Editing a minibinder against guanine deaminase

The target was guanine deaminase from Bacillus subtilis.

Target sequence: MNHETFLKRAVTLACEGVNAGIGGPFGAVIVKDGAIIAEGQNNVTTSNDPTAHAEVTAIRKACKVLGAYQLDDCILYTSCEPCPMCLGAIYWARPKAVFYAAEHTDAAEAGFDDSFIYKEIDKPAEERTIPFYQVTLTEHLSPFQAWRNFANKKEY

Starting binder sequence: SEEERKEAKKELKEQAEELVEKLREAGLSESDESFKNLKEDVEVFKEYVDEIDNIKYAKAWLENLAETAELIIKHYKKENQ

Predicted complex (target, then binder):
């Protein structure tokens, strides 16, 4: 497996996306069995979707190709170290490895600083810049009861 | 069958080569950075496709290349209006 070849493709995607005005300078590819089965570019501004990062886009496309909700035996190559949102998406997708080129500090210098998210996670939920409030509901466990009782559930 | 998969891979390689020709037909110079990048990406695809057992994955890879070629052409035409 030539990791450098696939990582270079992710970098080229990032450059092409910027040059075409699609979005921020980020690209990702997902490889299974030596094939690039999905590619992603940043489409945040062109899709009006704040979650349309290169990694999330590639994950969604790969799942469609595979007909699956996880990326068994896939490798993710991304042009830059994933932000906290993409890190979470990657952990739910469960690829076997992730390779990246640029670091989060390189992205920060280019105007894409995600360090504030890590600081916000450490705060009490109500004290965050976007405050989170829990409201007590009698029904709060009902969805989990429904899940437990569902006979044909697909666990993930 | 193995014979059908071998023929399918041959066809995929031909389709990949056609993407490079589409750039020439659109007017891009072979010295254009995007042209050189797509040409290199097509050569990588052709090198790897014979080792890909699942033809569905090889087709997905070719579809990604086709999307890239379309984007390059669209951007080129926009700049040369």
């Amino acid at each position: 497996m030539n990791h450098e070849t696939f990582l270079k493709r992710a970098v080229t995607l990032a450059c092409e996306g910027v040059n075409a005005g699609i979005g921020g300078p980020f690209g990702a590819v997902i490889v299974k069995d030596g094939a690039i089965i999905a590619e992603g570019q940043n489409n945040v501004t062109t899709s009006n979707d704040p979650t349309a990062h290169a990694e999330v886009t590639a994950i969604r496309k790969a799942c469609k190709v595979l007909g699956a909700y996880q990326l068994d035996d896939c490798i993710l190559y991304t042009s830059c170290e994933p932000c906290p949102m993409c890190l979470g998406a990657i952990y739910w997708a469960r690829p076997k490895a992730v390779f990246y080129a640029a670091e989060h500090t390189d992205a920060a210098e280019a105007g894409f600083d995600d360090s504030f998210i890590y600081k916000e996670i450490d705060k009490p939920a109500e004290e965050r810049t976007i405050p989170f409030y829990q409201v007590t509901l009698t029904e709060h466990l009902s969805p989990f009861q429904a899940w437990r009782n569902f006979a044909n559930k697909k666990e993930y | 069958s193995e014979e059908e998969r071998k023929e399918a891979k041959k066809e995929l390689k031909e389709q990949a080569e056609e993407l490079v020709e589409k750039l020439r037909e659109a007017g891009l110079s072979e010295s254009d950075e995007s042209f050189k990048n797509l040409k290199e990406d097509v050569e990588v695809f052709k090198e790897y496709v014979d080792e890909i057992d699942n033809i569905k994955y090889a087709k997905a890879w070719l579809e990604n290349l086709a999307e890239t070629a379309e984007l390059i052409i669209k951007h080129y035409k926009k700049e040369n209006q």

The structures and binding outcomes described here were all predicted by computation, and none was measured.

Asn37Asp/Tyr48Phe/Asn64Phe in the binder was expected to lower affinity for the target greatly. Binder positions 37 and 48 kept their contacts with target Thr12 and Phe6. In binder helix 3, Asn64 had hydrogen-bonded to the backbone of target Ile36, which a phenylalanine side chain cannot do. The ring lay against target Ile37 through Glu39 and Lys61, while binder Trp61 lost its backbone hydrogen bond and Glu67 its salt bridge. These polar losses may have contributed, and the starting design remained the current lead.

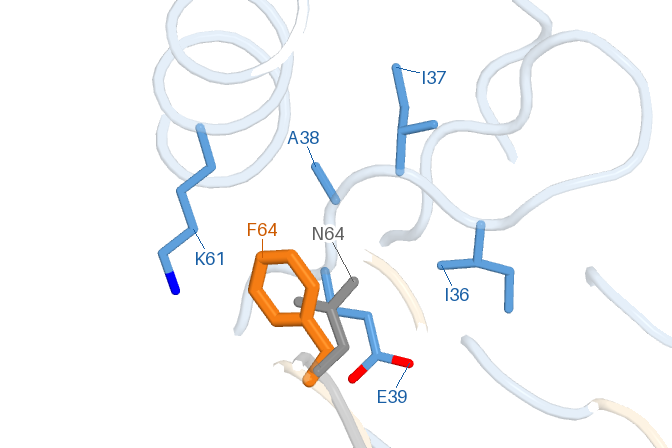
Asn64Phe is shown with target Ile36 through Glu39 and Lys61, the old side chain in gray, the new one in orange and target residues in blue. Each close-up shows one of several predicted models, with close polar atoms joined by dashes; the description keeps to bonds found in a majority of the models.

The Ala60Gln/Thr68Asn/Leu71Ile form was predicted to grip the target far less tightly. Along binder helix 3, Ala60 had rested against target Ile37 and Val65, Thr68 had hydrogen-bonded to target Arg9, and Leu71 had met target Ala20 and Ile22. The variant could not be placed reliably, so crowding by the larger glutamine was only one possibility.

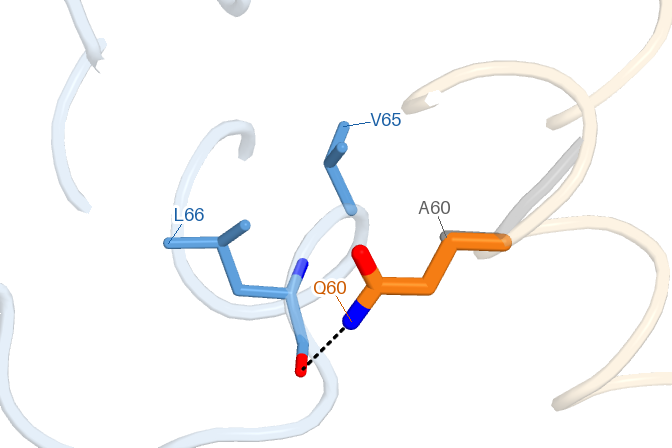
Ala60Gln is shown near target Val65 and Leu66, with the old binder laid onto the new pose.

With Tyr57Thr/Ala60Tyr/Trp61Tyr engineered into the binder, the target was expected to find it a much looser partner. Binder Tyr57 had touched target Lys32, Asp33, Ile37 and Leu66, and Trp61 had covered target Phe6, Ala35 and Ile36. No dependable pose emerged, perhaps because shrinking both aromatics while enlarging the alanine spoiled the fit.

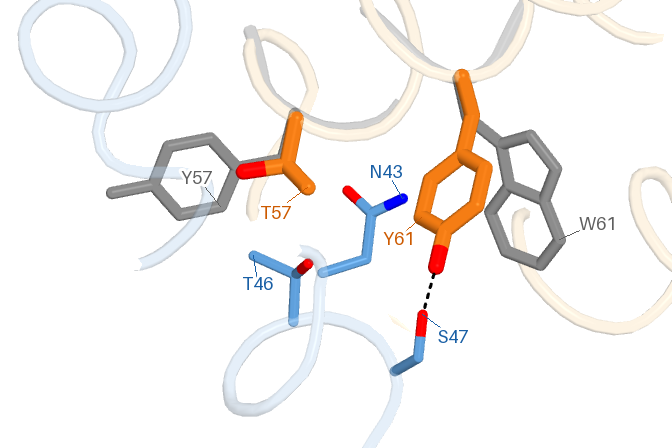
Tyr57Thr and Trp61Tyr are shown near target Asn43, Thr46 and Ser47, with the old binder laid onto the new pose.

Computed binding strength for Tyr48Asn/Thr68Arg seemed about level with the current lead. Binder position 48, in helix 2, shifted from target Phe6 to Met1, as did binder Trp61. Arg68 reached target Leu13 and formed a salt bridge with target Glu16, but lay near the like charge of target Arg9. Gains and losses may have cancelled, and the edits were not kept.

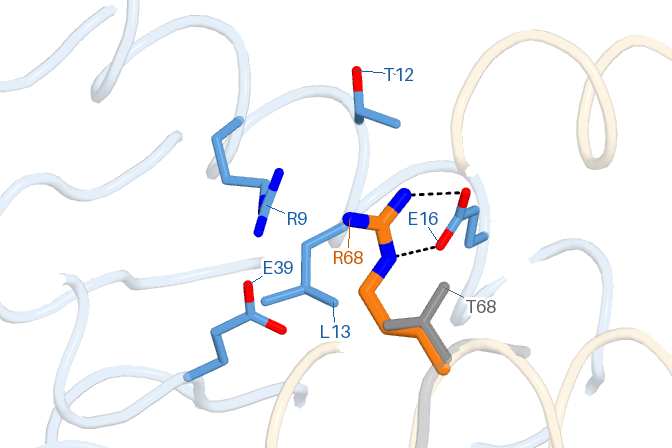
Thr68Arg is shown with target Arg9, Thr12, Leu13, Glu16 and Glu39.

Asn37His/Tyr57Trp was expected to reduce affinity sharply. Binder His37 still touched target Thr12, and Trp57 kept the tyrosine's partners while adding target Val65 and a hydrogen bond to target Asp33. However, binder Ala60 lost target Val65, Asp41 lost its packing against target Arg9, and Asn64 switched backbone partners. The larger ring may have gained contacts at its neighbors' expense, though neither edit was tested alone.

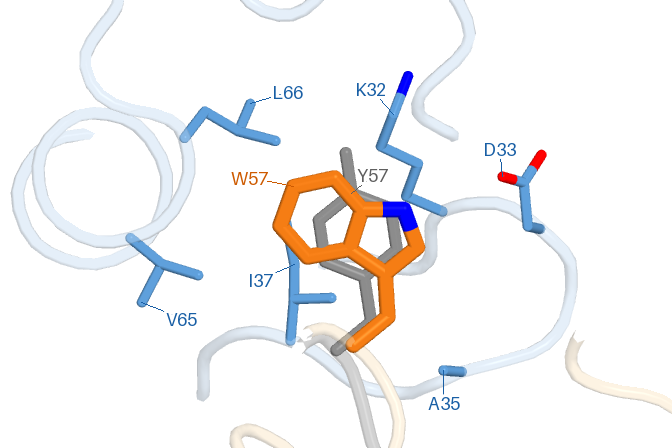
Tyr57Trp is shown with target Lys32, Asp33, Ile37, Val65 and Leu66.

The Thr68Ser/Glu79Gln form was predicted to grip the target more tightly and became the current lead. Binder Ser68 preserved the hydrogen bond to target Arg9 and added one to target Glu16. Without threonine's methyl group, the hydroxyl may have oriented more freely. Binder position 79 made no steady contact before or after, but removing its charge could also have mattered.

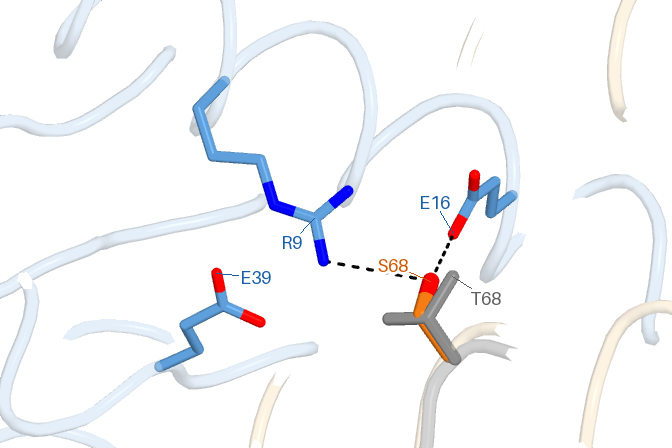
Thr68Ser is shown with target Arg9, Glu16 and Glu39.

Introducing Ile52Leu/His75Leu made the binder a looser partner in the predictions. Leu52, in a binder loop, kept target Ala35 and added Gly34. Leu75, in helix 3, still lay against target Asn19 and Ala20 but could not reproduce histidine's hydrogen bond to the Asn19 backbone. Binder Ser68 also lost its bond to target Arg9. Extra packing apparently did not repay these losses.

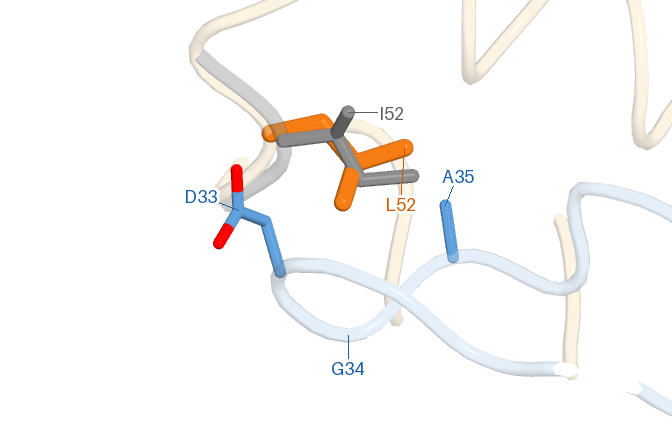
Ile52Leu is shown with target Asp33, Gly34 and Ala35.

Modelled binding strength for Tyr48Met/Ser68Asp/Leu71Val seemed far lower than for the current lead. Binder Met48 kept target Phe6 but lost the hydrogen bond that tyrosine then made to target Asn2. Asp68 formed a salt bridge with target Arg9, yet sat near the negative target Glu39. The shorter Val71 left target Ala20 and only grazed Ile22. Repulsion and thinner packing probably combined with the loss of polar contacts from binder Glu67 and His75.

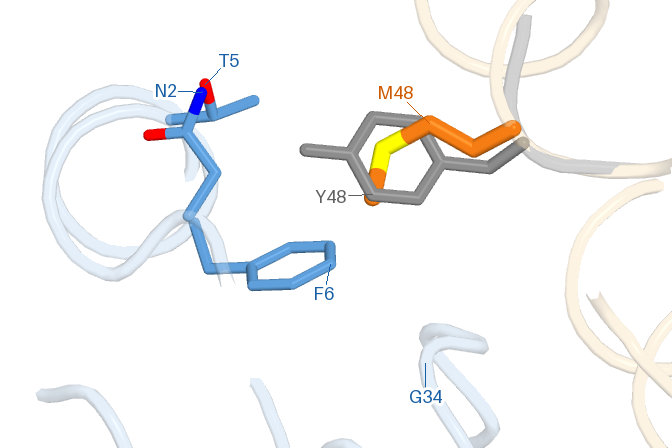
Tyr48Met is shown with target Asn2, Thr5, Phe6 and Gly34.

Asn37Asp/Ile52Ala/Asn64Ser was expected to lower affinity. Binder Asp37 scarcely reached target Thr12, and Ala52 no longer met target Ala35. Ser64 retained contact with target Glu39 but gave up Ala38 and the backbone bond to Ile36. The shorter side chains at 52 and 64 plausibly lacked the reach to cover this target strand.

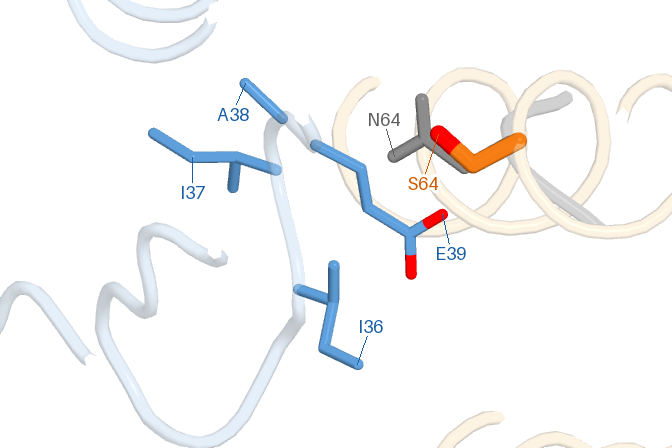
Asn64Ser is shown with target Ile36, Ile37, Ala38 and Glu39.

The Glu40Asn/Asp41Ser/Phe45Tyr form was predicted to hold the target more tightly, and these helix 2 edits were carried forward. Binder Glu40 and Asp41 had formed salt bridges with target Lys8 and Arg9, respectively. Afterward Ser41 hydrogen-bonded to that arginine, while Asn40 and Tyr45 had no lasting contacts. Binder Asn64 lost its bond to target Ile36 but gained bonds to target Lys61 and the Glu39 backbone. Charged groups are costly to remove from water, so the salt bridges may have been worth little, but no single edit could be credited.

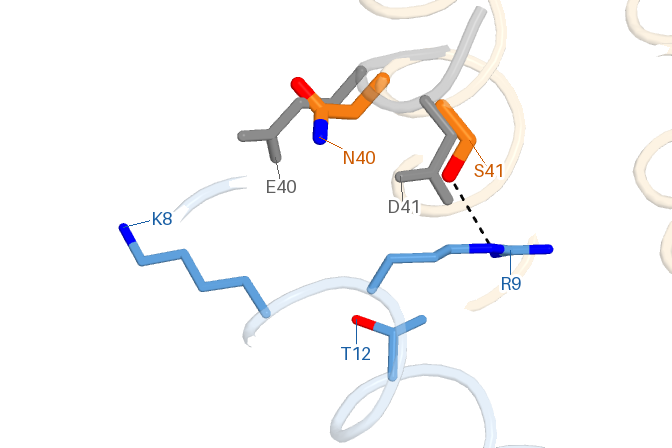
Asp41Ser and Glu40Asn are shown with target Lys8, Arg9 and Thr12.

With His75Gln built in, the target was expected to find the binder a looser partner. Glutamine kept both the hydrogen bond to the target Asn19 backbone and the packing against Asn19 and Ala20, so local contacts did not explain the result. Farther away, binder Lys56 lost packing against target Val65, and Asn64 its bond to target Lys61.

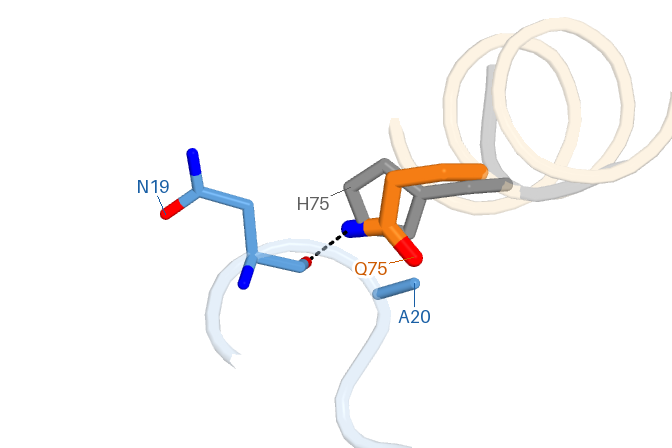
His75Gln is shown with target Asn19 and Ala20.

Predicted binding strength for Ser34Arg seemed roughly level with the current lead. At this site in binder helix 2, serine and arginine alike only brushed target Glu16. The opposite charges formed no salt bridge, and the edit was not kept.

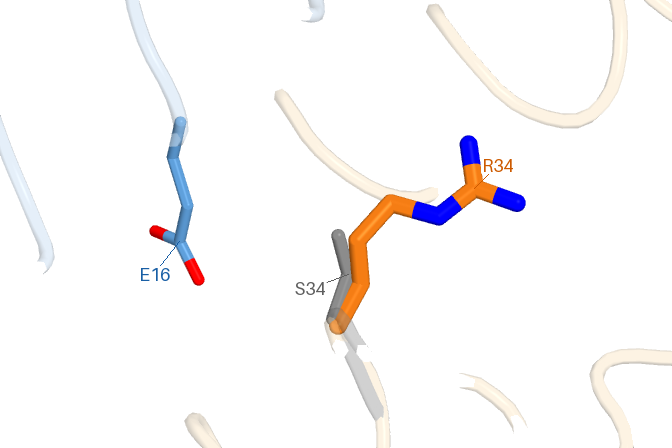
Ser34Arg is shown with target Glu16.

Trp61Ile was expected to lower affinity greatly. The binder's tryptophan had spanned target Phe6, Ala35 and Ile36, with its backbone hydrogen-bonded to that of Ile36. Isoleucine left no trustworthy pose. Because this edit stood alone, it suggested that hydrophobic character was not enough and that the broad ring mattered.

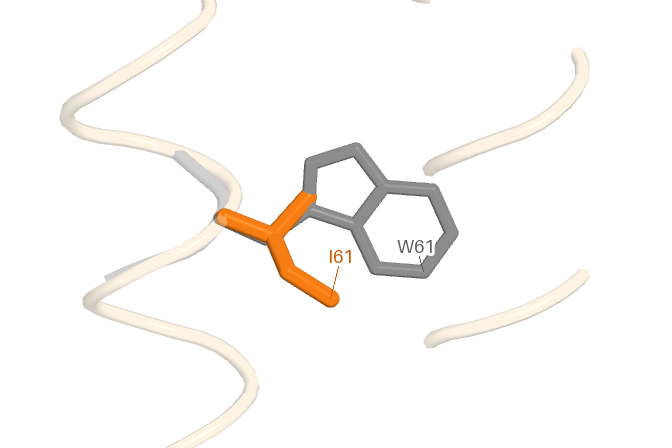
Trp61Ile is shown with the old binder laid onto the new pose and no target residue near enough to draw.

The Tyr57Phe form was predicted to grip the target far less tightly. Removing just the hydroxyl from a ring seated among target Lys32, Asp33, Ile37 and Leu66 left the binder's placement uncertain. A polar tip may suit the charged edge of that patch, but Tyr57 had shown no hydrogen bond, so the contacts did not explain so large an effect.

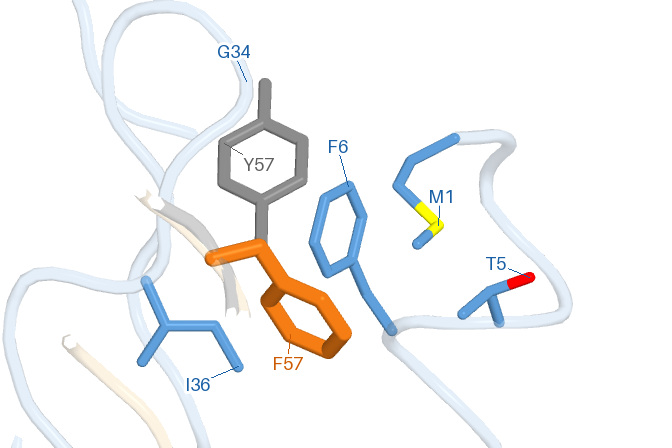
Tyr57Phe is shown near target Met1, Thr5, Phe6, Gly34 and Ile36, with the old binder laid onto the new pose.

Engineering in Asn64Lys/Ile72Tyr was expected to make the binder a much looser partner. Binder Asn64 had hydrogen-bonded to target Lys61 and the backbone of Ile37 and Glu39, whereas Ile72 had hardly touched target Glu16. No reliable complex was obtained. Lysine may have broken that network and repelled target Lys61, although the bulky tyrosine could also have interfered.

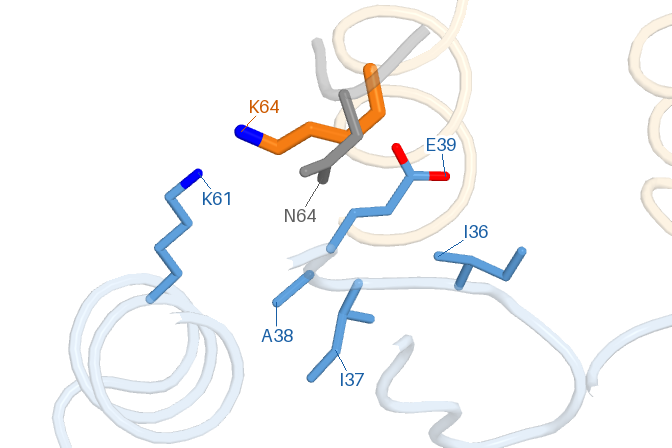
Asn64Lys is shown with target Ile36 through Glu39 and Lys61.

Computed binding strength for Ile52Asn/Ala60Leu/His75Arg seemed far below that of the current lead. The original binder residues had met target Ala35, the Ile37 and Val65 patch, and the Asn19 loop, respectively. The new pose was too uncertain to interpret. The outcome fitted a shortage of room at binder position 60, though every enlargement there came with other edits.

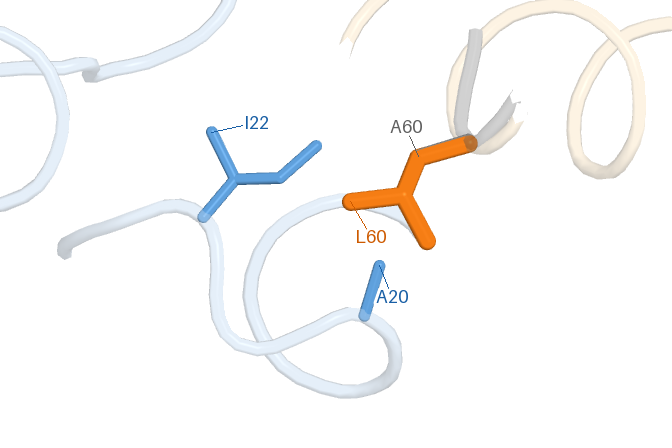
Ala60Leu is shown near target Ala20 and Ile22, with the old binder laid onto the new pose.

Ser41Ala in the binder was expected to raise affinity, and it joined the current lead. Serine's hydrogen bond to target Arg9 gave way to alanine packing against the same residue, while binder Ser34 gained a hydrogen bond to target Glu16. A methyl group may have suited the arginine's hydrocarbon stem, without the cost of pulling a polar group away from water.

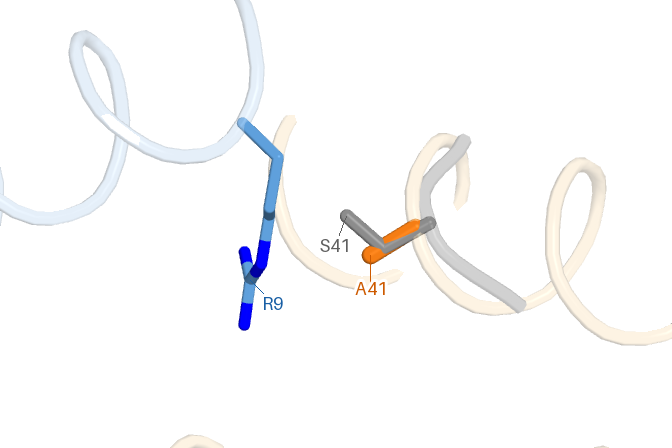
Ser41Ala is shown with target Arg9.

The Ser34Arg form of this new lead was predicted to grip the target less tightly. Binder Ser34 now had a hydrogen bond to target Glu16 to lose, and arginine made only glancing contact there. Binder Trp61 also lost its backbone bond to target Ile36. An edit that had been neutral probably became costly because the residue it replaced had acquired a role.

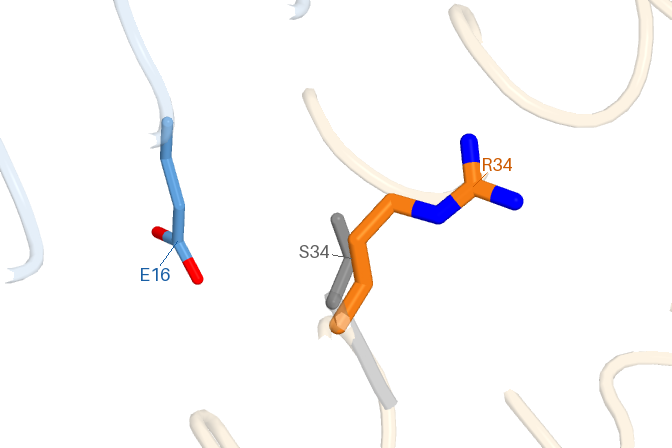
Ser34Arg is shown beside target Glu16.

The best design overall carried Glu40Asn/Asp41Ala/Phe45Tyr/Thr68Ser/Glu79Gln. It was predicted to bind far better than the starting design, with a confidently modelled interface.

Final binder sequence: SEEERKEAKKELKEQAEELVEKLREAGLSESDESFKNLKNAVEVYKEYVDEIDNIKYAKAWLENLAESAELIIKHYKKQNQ

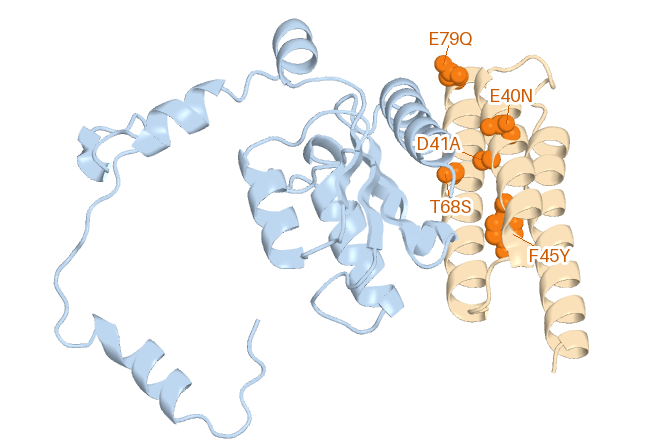
The final complex is shown with the target in pale blue, the binder in pale orange and side chains that differ from the start as orange spheres.

The predictions favored an interface carried by binder helix 3, with Tyr57 and Trp61 against the target surface around Ala35 to Ile37. Single edits gave the strongest support for keeping those two aromatics. The predictions also favored His75 beside the target's Asn19 loop, even over a glutamine with the same contacts. Combined edits pointed, less firmly, to a small Ala60, an Asn64 able to hydrogen-bond to the target backbone, and hydrophobic side chains with enough reach at binder positions 52 and 71. Binder Glu67 supplied a salt bridge to target Lys61, and Tyr48 covered target Phe6.

Facing target Arg9 and Glu16, the predictions favored small, uncharged binder residues: alanine at 41 and hydrogen-bonding serines at 34 and 68, although arginine at 68 was tolerated in one paired edit. They disfavored variants that enlarged position 60, replaced Tyr57, Trp61 or Asn64, or traded hydrogen bonds to the target backbone for more packing. No variant that added a salt bridge improved predicted binding.